A nanobody design run against a DUF2007 domain-containing protein

The target is a DUF2007 domain-containing protein from Prolixibacteraceae, and the binder is a nanobody; residues are numbered sequentially along each chain.

Target sequence: MEKDLVIVYSSDQDYQVQIAKELLDENEIESFTLNQHDSVIPTIGVIELYVNKKDQENAEKILKKLKN

Starting nanobody sequence: QVQLVESGGGLVQAGGSLRLSCAVSGRTDSPALYGWFRQAPGKEREFVAGILWSNDRTYVADSAKGRFTISRDNAKNSVYLQMDSLKPEDTALYYCAAWEMRRYGSLYSTGTYSYWGQGTQVTVSS

This is the structural model for those sequences.
Amino acid sequence: MEKDLVIVYSSDQDYQVQIAKELLDENEIESFTLNQHDSVIPTIGVIELYVNKKDQENAEKILKKLKN
Amino acid sequence: QVQLVESGGGLVQAGGSLRLSCAVSGRTDSPALYGWFRQAPGKEREFVAGILWSNDRTYVADSAKGRFTISRDNAKNSVYLQMDSLKPEDTALYYCAAWEMRRYGSLYSTGTYSYWGQGTQVTVSS
């Protein structure tokens, strides 16, 4: 159950995902970042922020504060 | 400690198929992504496909889309790479790798993955 991950935020800008992750950390919600950018030749890519499914609703509520 | 052992490599004619297996032992409760990388002679190791164990979300490199499928079997603690429509350009040493996602990282970067198998050779003849 705790192993089921769901996406709660995504952005093509690493800084925005880092802010979202910090906000979740401050509210004691564990999150995991998956960066799909190519480090050698960066292209348009998505950075995804995952939480455990049990935290999905709370995380989404908290992240509404980011207006993104 | 996570350990990875690849198998299933071999020699195959262009247009053929192979299925690679990666036996995984020592998995923790931490979320992890398992990936296949390959390295052709004289080239850097490159991402081929990955699977997030917890939810089966997959990621496939553009060069492999439509031809390669990654999957996993929880009962056998194994990750698979089904390779169809093989081309000579697919000739490489194929590695299984694991990324424990509590550590920040990029999907495509070899530095993200802390655990690696020894590799299995795939050779596609024309």

Every structure and every effect on binding described here is computed, judged from how a structure prediction model scores the interface, and none has been measured.

Trial 1. The substitutions are Y59M/W99K/G105L, one in CDR2 and two in CDR3. Together they are predicted to diminish binding greatly, so the starting design remains the running best. There, the binder's Tyr59 lies against the target's Leu34 and Gln36 and hydrogen-bonds to Glu48 and Tyr50, Trp99 covers Leu34, and Gly105 only grazes Thr33 and Asn35. The variant's pose is too uncertain to show what replaces these contacts. Lys99 may contribute, since a charged side chain suits greasy Leu34 less well than tryptophan does.

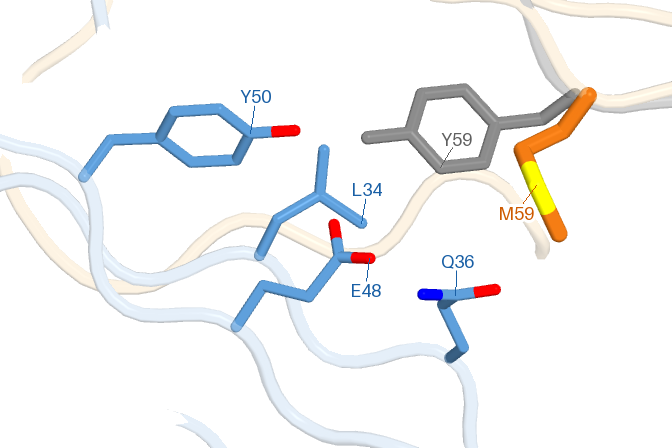
Close-up of Y59M, with the variant laid onto the earlier design's pose, near the target's Leu34, Gln36, Glu48 and Tyr50; the old side chain is gray, the new one orange and the target's residues blue. The close-ups each come from a single predicted structure, whose polar contacts are dashed; the text goes by what most predictions agree on, which may be fewer bonds.

Trial 2. D29P/P31G in CDR1 is combined with R102K in CDR3. Binding is predicted to diminish greatly, and the starting design stays the running best. In it, the binder's Pro31 rests on the target's Leu5 and Phe32, Asp29 lightly meets Lys3, and Arg102 forms a salt bridge with Glu30 while lying against Phe32. The variant cannot be placed reliably. Lysine keeps the positive charge at 102, but glycine has no side chain to replace proline's packing, which may be part of the loss.

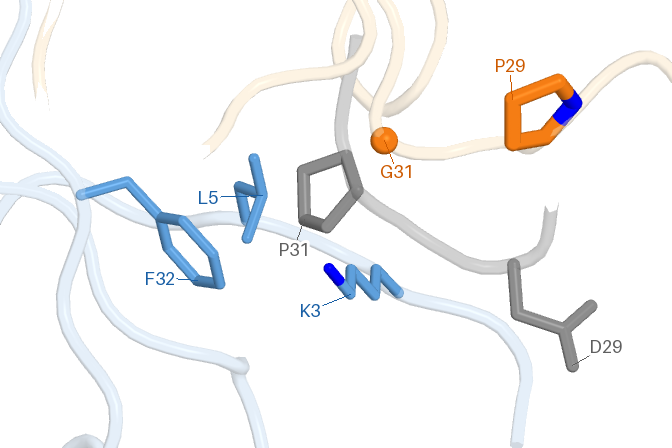
Close-up of P31G and D29P beside the target's Lys3, Leu5 and Phe32.

Trial 3. S54H/Y59F in CDR2 joins Y108P in CDR3. The set is predicted to diminish binding by a large margin; the starting design is kept. Its Ser54 side chain hydrogen-bonds to the backbone of the target's Lys3, Tyr59 spans Leu34, Gln36, Glu48 and Tyr50, and Tyr108 covers Gln36, His37 and Asp38. No trustworthy arrangement emerges for the variant. Proline is much smaller than tyrosine and has no aromatic ring, so it probably covers less of the target at 108.

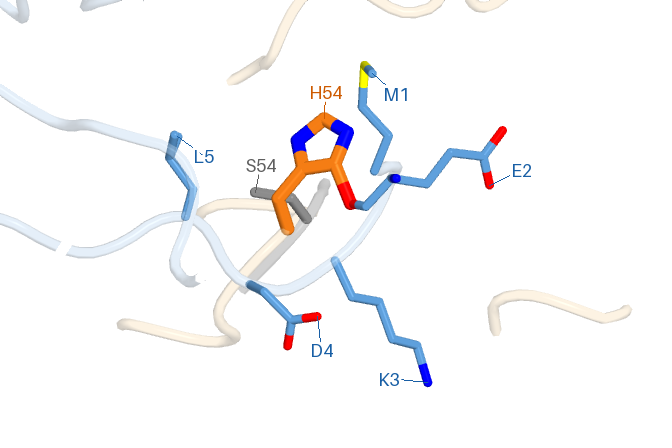
Close-up of S54H near the target's Met1, Glu2, Lys3, Asp4 and Leu5.

Trial 4. R57T in CDR2 comes with R102K/Y104F in CDR3. A large drop in binding is predicted, leaving the starting design as the running best. Its Arg57 makes a salt bridge with the target's Glu48 and a hydrogen bond to Tyr50; Arg102 pairs with Glu30; Tyr104 hydrogen-bonds to Asp14 and Asn35 and lies on Thr33. The variant's own contacts cannot be read with confidence. Threonine is uncharged and cannot form the salt bridge with Glu48, a likely contributor.

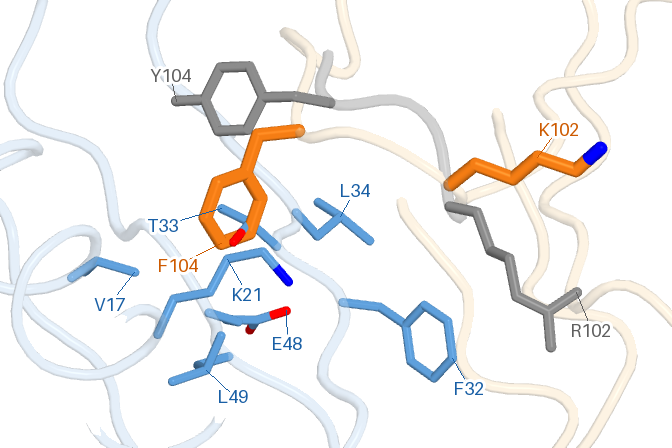
Close-up of Y104F and R102K, with the variant laid onto the earlier design's pose, near the target's Val17, Lys21, Phe32, Thr33, Leu34, Glu48 and Leu49.

Trial 5. Here the substitutions are L33V in CDR1, R57P in CDR2 and Y104N in CDR3. They are predicted to diminish binding plainly, and the starting design stays in place. This time the pose is clear. Val33 grazes the target's Leu34 much as Leu33 did. Pro57 only brushes Tyr50, whereas Arg57 also held Glu48, and Asn104 keeps just a hydrogen bond to Thr33 where Tyr104 reached Asp14 and Asn35 as well. The uncharged proline leaves Glu48 without its partner, which may explain part of the loss.

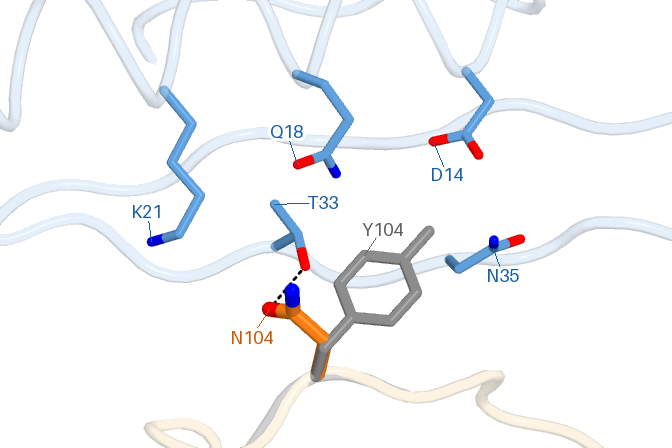
Close-up of Y104N near the target's Asp14, Gln18, Lys21, Thr33 and Asn35.

Trial 6. L33Y in CDR1 is tried with S106N/L107N in CDR3. The prediction is greatly diminished binding, so the starting design is still the running best. In that design Ser106 lies on the target's Asn35 and its side chain hydrogen-bonds to that residue's backbone, while Leu107 covers Leu34 and shares a backbone-to-backbone hydrogen bond with Asn35. The variant's pose is unreliable. Asparagine at 107 puts a polar group where leucine met another leucine, a plausible part of the problem.

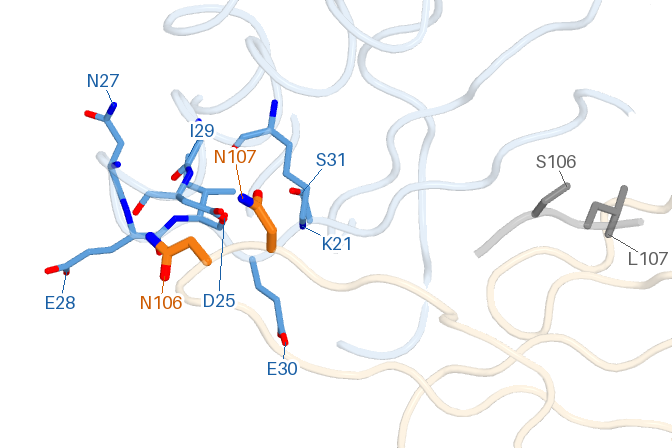
Close-up of S106N and L107N, with the variant laid onto the earlier design's pose, near the target's Lys21, Leu24, Asp25, Asn27, Glu28, Ile29, Glu30 and Ser31.

Trial 7. L33G in CDR1 accompanies L52V/N55F in CDR2. Binding is predicted to diminish greatly, and the starting design is retained. Its Leu52 sits on the target's Leu5 and Tyr50, the Asn55 side chain hydrogen-bonds to the backbone of Leu5, and Leu33 makes light contact with Leu34. What the new side chains do is unclear, because the model does not settle on a pose. Phenylalanine's side chain cannot hydrogen-bond as asparagine's does, which may cost the link to Leu5.

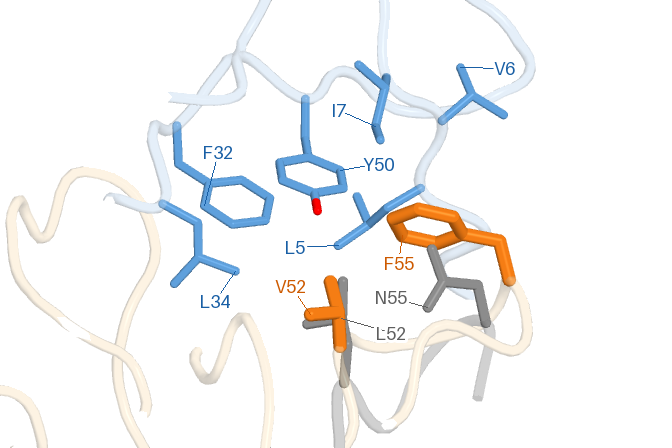
Close-up of N55F and L52V near the target's Leu5, Val6, Ile7, Phe32, Leu34 and Tyr50.

Trial 8. The substitutions are P31I in CDR1 and S54V/N55W in CDR2. They are predicted to diminish binding greatly; the running best is still the starting design. It uses Pro31 against the target's Leu5 and Phe32, and the Ser54 and Asn55 side chains to hydrogen-bond to the backbones of Lys3 and Leu5, respectively. No dependable pose shows what happens to these contacts. Tryptophan is far larger than asparagine and may not fit where the smaller side chain met Leu5.

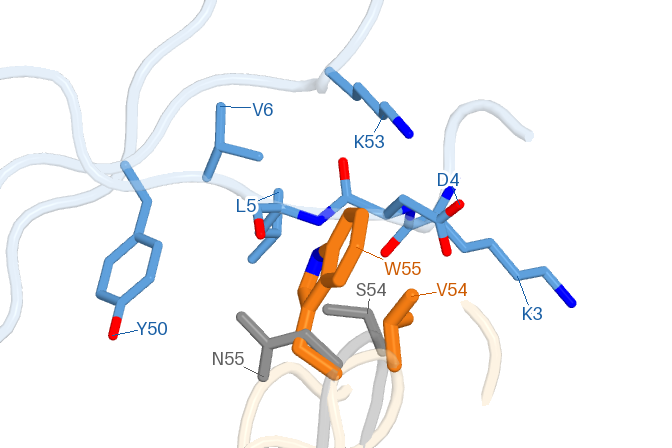
Close-up of N55W and S54V, with the variant laid onto the earlier design's pose, near the target's Lys3, Asp4, Leu5, Val6, Tyr50 and Lys53.

Trial 9. L33V in CDR1, L52F in CDR2 and Y104D in CDR3 are made together. Binding is predicted to diminish plainly, and the starting design holds its place. Phe52 still lies on the target's Leu5 and Tyr50, and Val33 still grazes Leu34. Asp104 gives up Tyr104's hydrogen bonds to Asp14 and Asn35 but gains a salt bridge with Lys21 and hydrogen bonds to Thr33. Elsewhere, Ser54 and Asn55 lose their hydrogen bonds to the backbones of Lys3 and Leu5. The new charge pair apparently does not make up for what is lost.

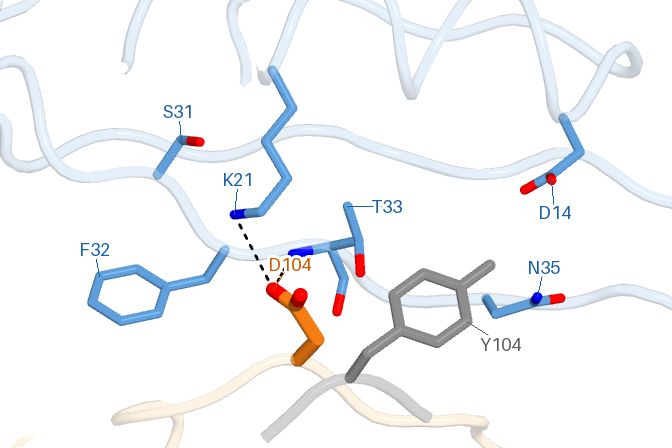
Close-up of Y104D near the target's Asp14, Lys21, Ser31, Phe32, Thr33 and Asn35.

Trial 10. Y59M in CDR2 is paired with W99K/Y104Q in CDR3. This set is predicted to boost binding plainly, and it becomes the new running best. Met59 keeps Leu34 but drops Tyr59's contacts with Gln36, Glu48 and Tyr50; Lys99 leaves Leu34 and grazes Thr33; Gln104 touches Gln18, Lys21 and Thr33 only lightly. In return, the binder's Leu33 now rests on Leu34, Leu107 reaches Asn35, and Arg57 hydrogen-bonds to Gln36. The added leucine packing may help, but the contacts do not fully explain the gain.

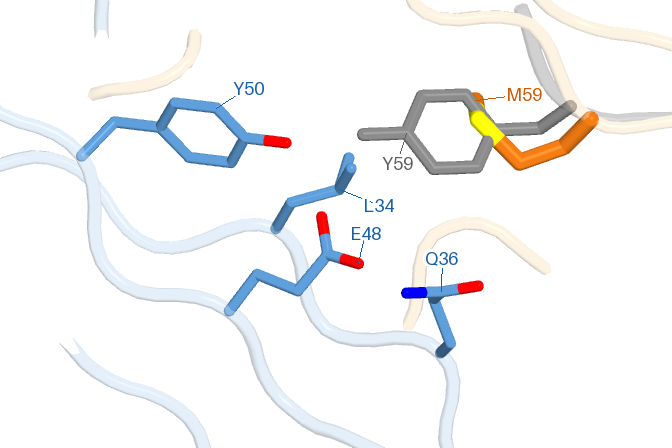
Close-up of Y59M near the target's Leu34, Gln36, Glu48 and Tyr50.

Trial 11. Onto that design go R57F in CDR2 and G105D/L107G in CDR3. The outcome is a large predicted loss of binding, so the trial 10 design remains the running best. In it, Arg57 holds the target's Glu48 by a salt bridge and Gln36 by a hydrogen bond, Gly105 grazes Asn35, and Leu107 covers Leu34, Asn35 and Gln36. The variant has no pose worth interpreting. Phenylalanine carries no charge to pair with Glu48, which probably hurts.

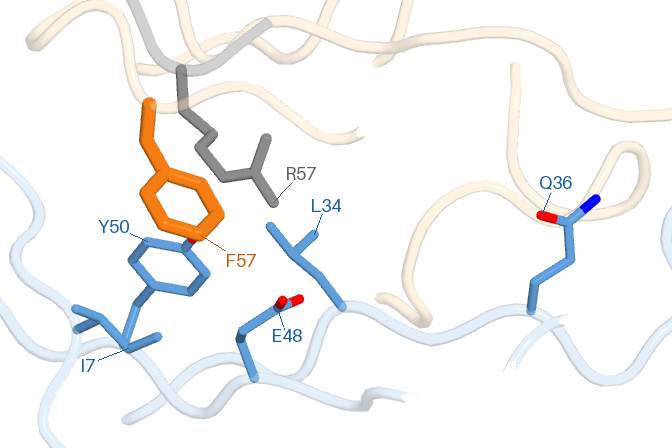
Close-up of R57F near the target's Ile7, Leu34, Gln36, Glu48 and Tyr50.

Trial 12. P31S in CDR1 is combined with L107F/Y108W in CDR3. Binding is predicted to diminish greatly, and the trial 10 design carries on. There, Pro31 meets the target's Leu5 and Phe32, Leu107 lies along Leu34, Asn35 and Gln36, and Tyr108 covers Gln36 and His37. The variant's placement is too doubtful to follow these contacts. Both CDR3 changes bring in larger side chains at neighboring positions, and crowding is a possible cause.

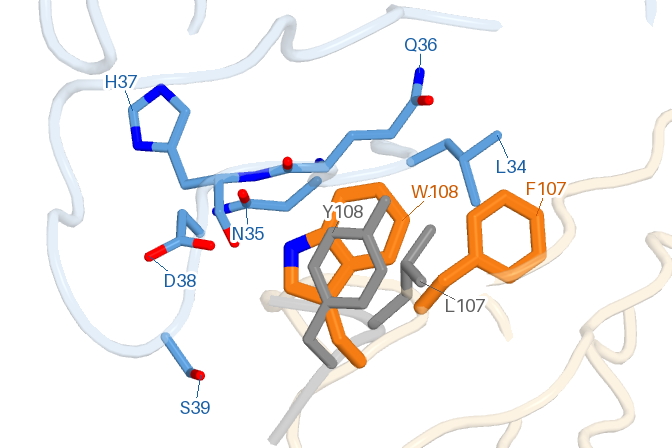
Close-up of Y108W and L107F, with the variant laid onto the earlier design's pose, near the target's Leu34, Asn35, Gln36, His37, Asp38 and Ser39.

Trial 13. Three neighbors in CDR3 change: Q104Y/G105L/S106Y. They are predicted to boost binding plainly, giving a new running best. Tyr104, restored, hydrogen-bonds to the target's Gln18 and lies on Lys21 and Thr33. Leu105 covers Leu34 and shares backbone hydrogen bonds with Thr33 and Asn35, and Tyr106 rests on Asn35 and Asp38. The binder also shifts, and Pro31 leaves Leu5 and Phe32. This design differs from the trial 1 variant only in having Tyr106 instead of Ser106, so in this setting that one substitution separates a large predicted loss from a gain. Tyrosine's larger, aromatic surface is a likely reason.

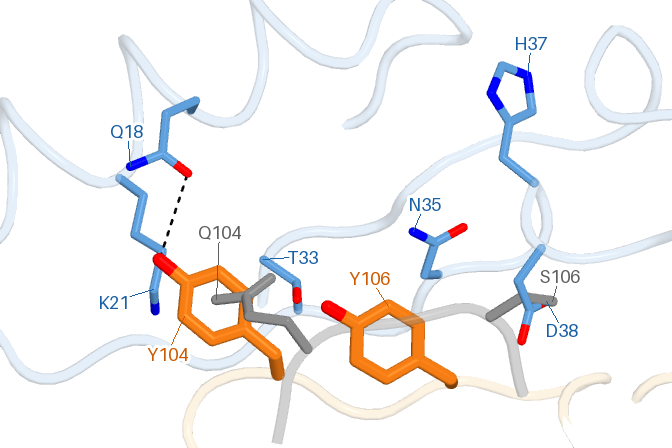
Close-up of Q104Y and S106Y near the target's Gln18, Lys21, Thr33, Asn35, His37 and Asp38.

Trial 14. The substitutions M101T/R103L/L107Y all fall in CDR3. They are predicted to diminish binding greatly, and the trial 13 design stays. In it, Met101 sits on the target's Leu5 and Phe32, Leu107 on Gln36, and Arg103 forms a salt bridge with Asp25 despite lying close to the like-charged Lys21. The variant's contacts cannot be trusted. Leucine at 103 has no charge to offer Asp25, a probable share of the cost.

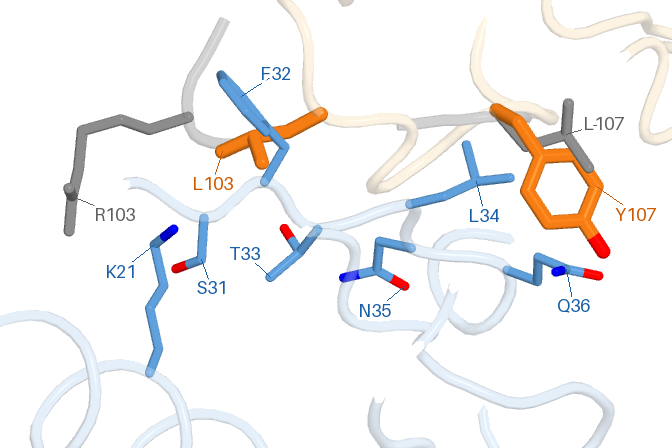
Close-up of R103L and L107Y, with the variant laid onto the earlier design's pose, near the target's Lys21, Ser31, Phe32, Thr33, Leu34, Asn35 and Gln36.

Trial 15. R102K/Y104W/L107M again alters CDR3 alone. A large loss of binding is predicted, so the trial 13 design is still the running best. Its Arg102 now makes only slight contact with the target's Phe32, Tyr104 engages Gln18, Lys21 and Thr33, and Leu107 lies on Gln36 and shares a backbone-to-backbone hydrogen bond with Asn35. The model gives no firm pose for the variant. Tryptophan is bulkier than tyrosine and may fit poorly at 104.

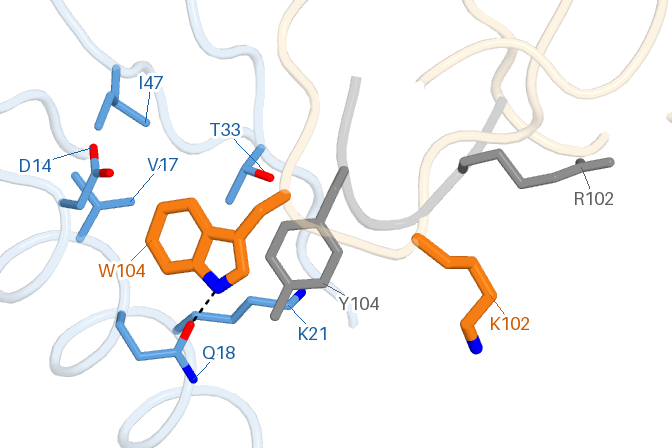
Close-up of Y104W and R102K near the target's Asp14, Val17, Gln18, Lys21, Thr33 and Ile47.

Trial 16. M59L in CDR2 is made with R102S/T112S in CDR3. Binding is predicted to improve plainly, and this variant becomes the running best. Leu59 lies on the target's Gln36 where Met59 lay on Leu34, Ser102 grazes Phe32 as Arg102 did, and residue 112 has no steady contact before or after. Tyr108 gains His37 but loses Ser39 and its backbone hydrogen bond to Asp38, while Tyr106 moves off Asp38. These contacts do not explain the gain.

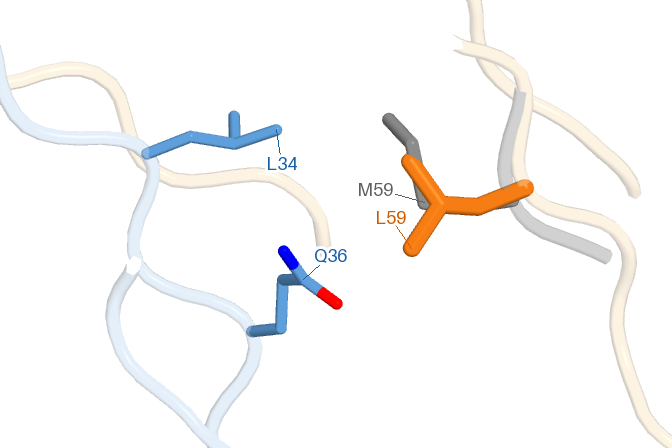
Close-up of M59L near the target's Leu34 and Gln36.

Trial 17. L33I in CDR1, N55D in CDR2 and L105A in CDR3 are tried together. They are predicted to diminish binding greatly; the trial 16 design is kept. Its Leu33 and Leu105 both lie on the target's Leu34, and its Asn55 side chain hydrogen-bonds to the backbone of Leu5. How the variant would sit is unresolved. Alanine is smaller than leucine and would cover less of Leu34, one likely contributor.

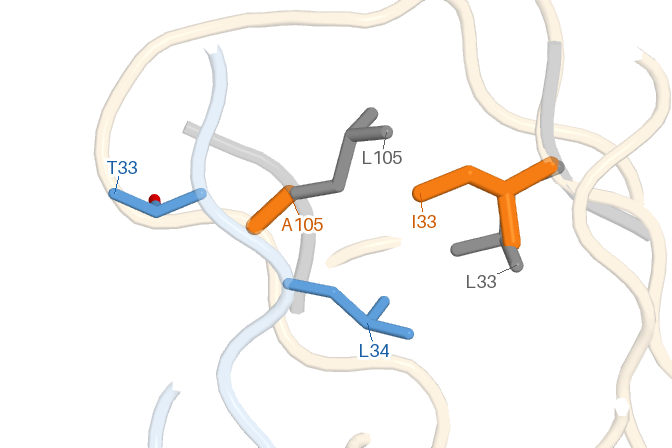
Close-up of L105A and L33I, with the variant laid onto the earlier design's pose, near the target's Thr33 and Leu34.

Trial 18. L59Y in CDR2 and L105G/Y106S in CDR3 bring back the starting residues at these positions. Binding is predicted to diminish greatly, and the trial 16 design stays ahead. The pose is clear but shifted. Tyr59 regains the target's Leu34, Gln36, Glu48 and Tyr50, and Pro31 returns to Leu5 and Phe32. However, Gly105 merely grazes Asn35, losing Leu105's packing on Leu34 and its backbone hydrogen bonds with Thr33 and Asn35. Losing that nonpolar side chain probably outweighs what Tyr59 regains.

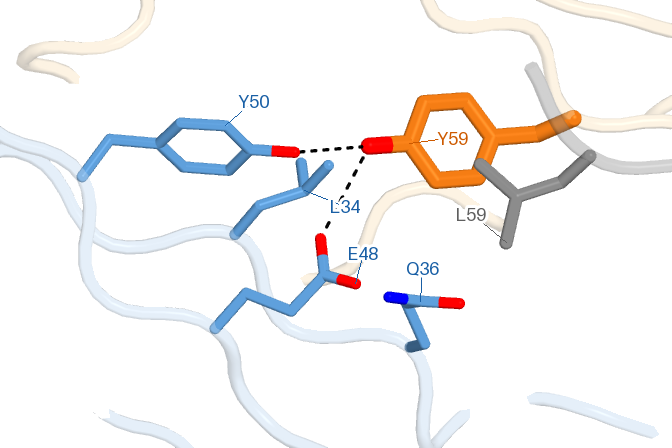
Close-up of L59Y near the target's Leu34, Gln36, Glu48 and Tyr50.

Trial 19. R57P in CDR2 is joined by Y104F/L105Y in CDR3. The set is predicted to diminish binding greatly, and the trial 16 design is again retained. In that design Arg57 pairs with the target's Glu48, Tyr104 lies on Lys21, and Leu105 covers Leu34 while bonding through its backbone to Thr33 and Asn35. The variant's arrangement is uncertain. Tyrosine may be too bulky at 105, where leucine fits against Leu34.

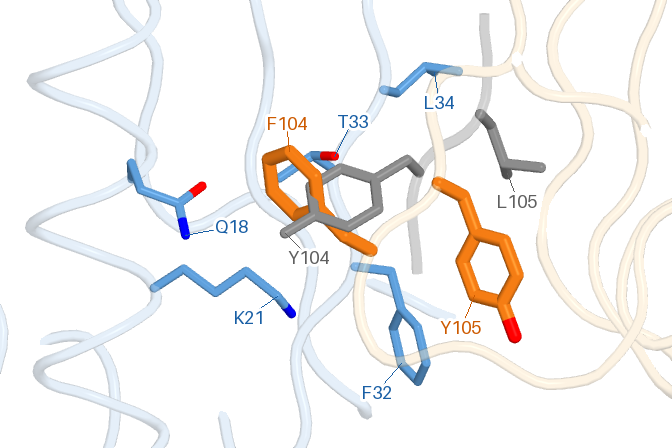
Close-up of L105Y and Y104F near the target's Gln18, Lys21, Phe32, Thr33 and Leu34.

The overall best is the trial 16 design, predicted to bind far more strongly than the starting one. It differs from the start by Y59L/W99K/R102S/G105L/S106Y/T112S, and its interface is modelled with confidence.

Final nanobody sequence: QVQLVESGGGLVQAGGSLRLSCAVSGRTDSPALYGWFRQAPGKEREFVAGILWSNDRTLVADSAKGRFTISRDNAKNSVYLQMDSLKPEDTALYYCAAKEMSRYLYLYSTGSYSYWGQGTQVTVSS

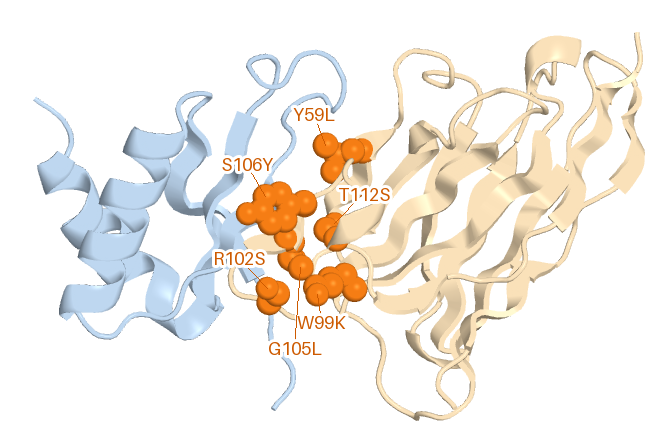
The whole final complex, with the target pale blue, the binder pale orange and the side chains that differ from the start shown as orange spheres.

What this target wants from a binder, as far as the predictions go, is a CDR3 that runs along its Thr33 to Asn35 strand. Position 106 gives the clearest lesson: tyrosine is favored over serine when leucine is at 105. Leucine at 105 suits the target's Leu34, while Gly, Ala, Asp and Tyr there all appear in losing sets. Leu107 is best left alone, since polar, smaller and aromatic replacements, and even methionine, all accompany losses. Tyr108 likewise has no successful replacement among those tried.

Charge matters at two places. The predictions favor keeping Arg57 opposite the target's Glu48 and Arg103 opposite Asp25, although every change to them came with others. In CDR2, a polar Asn55 that can reach the backbone of Leu5 is also favored; Phe, Trp and Asp fared badly in company.

Some positions are more forgiving. Position 59 accepts Met or Leu, position 99 accepts Lys, and position 102 accepts Ser. Tyrosine serves well at 104, and glutamine was tolerated in one improved set, whereas Phe, Trp, Asn and Asp appear only in losing ones. What to avoid, then, is uncharged residues at 57 and 103, extra bulk at 55 and 107, and anything much smaller or larger than leucine at 105. Because most substitutions were made in groups, these remain tendencies rather than proven rules.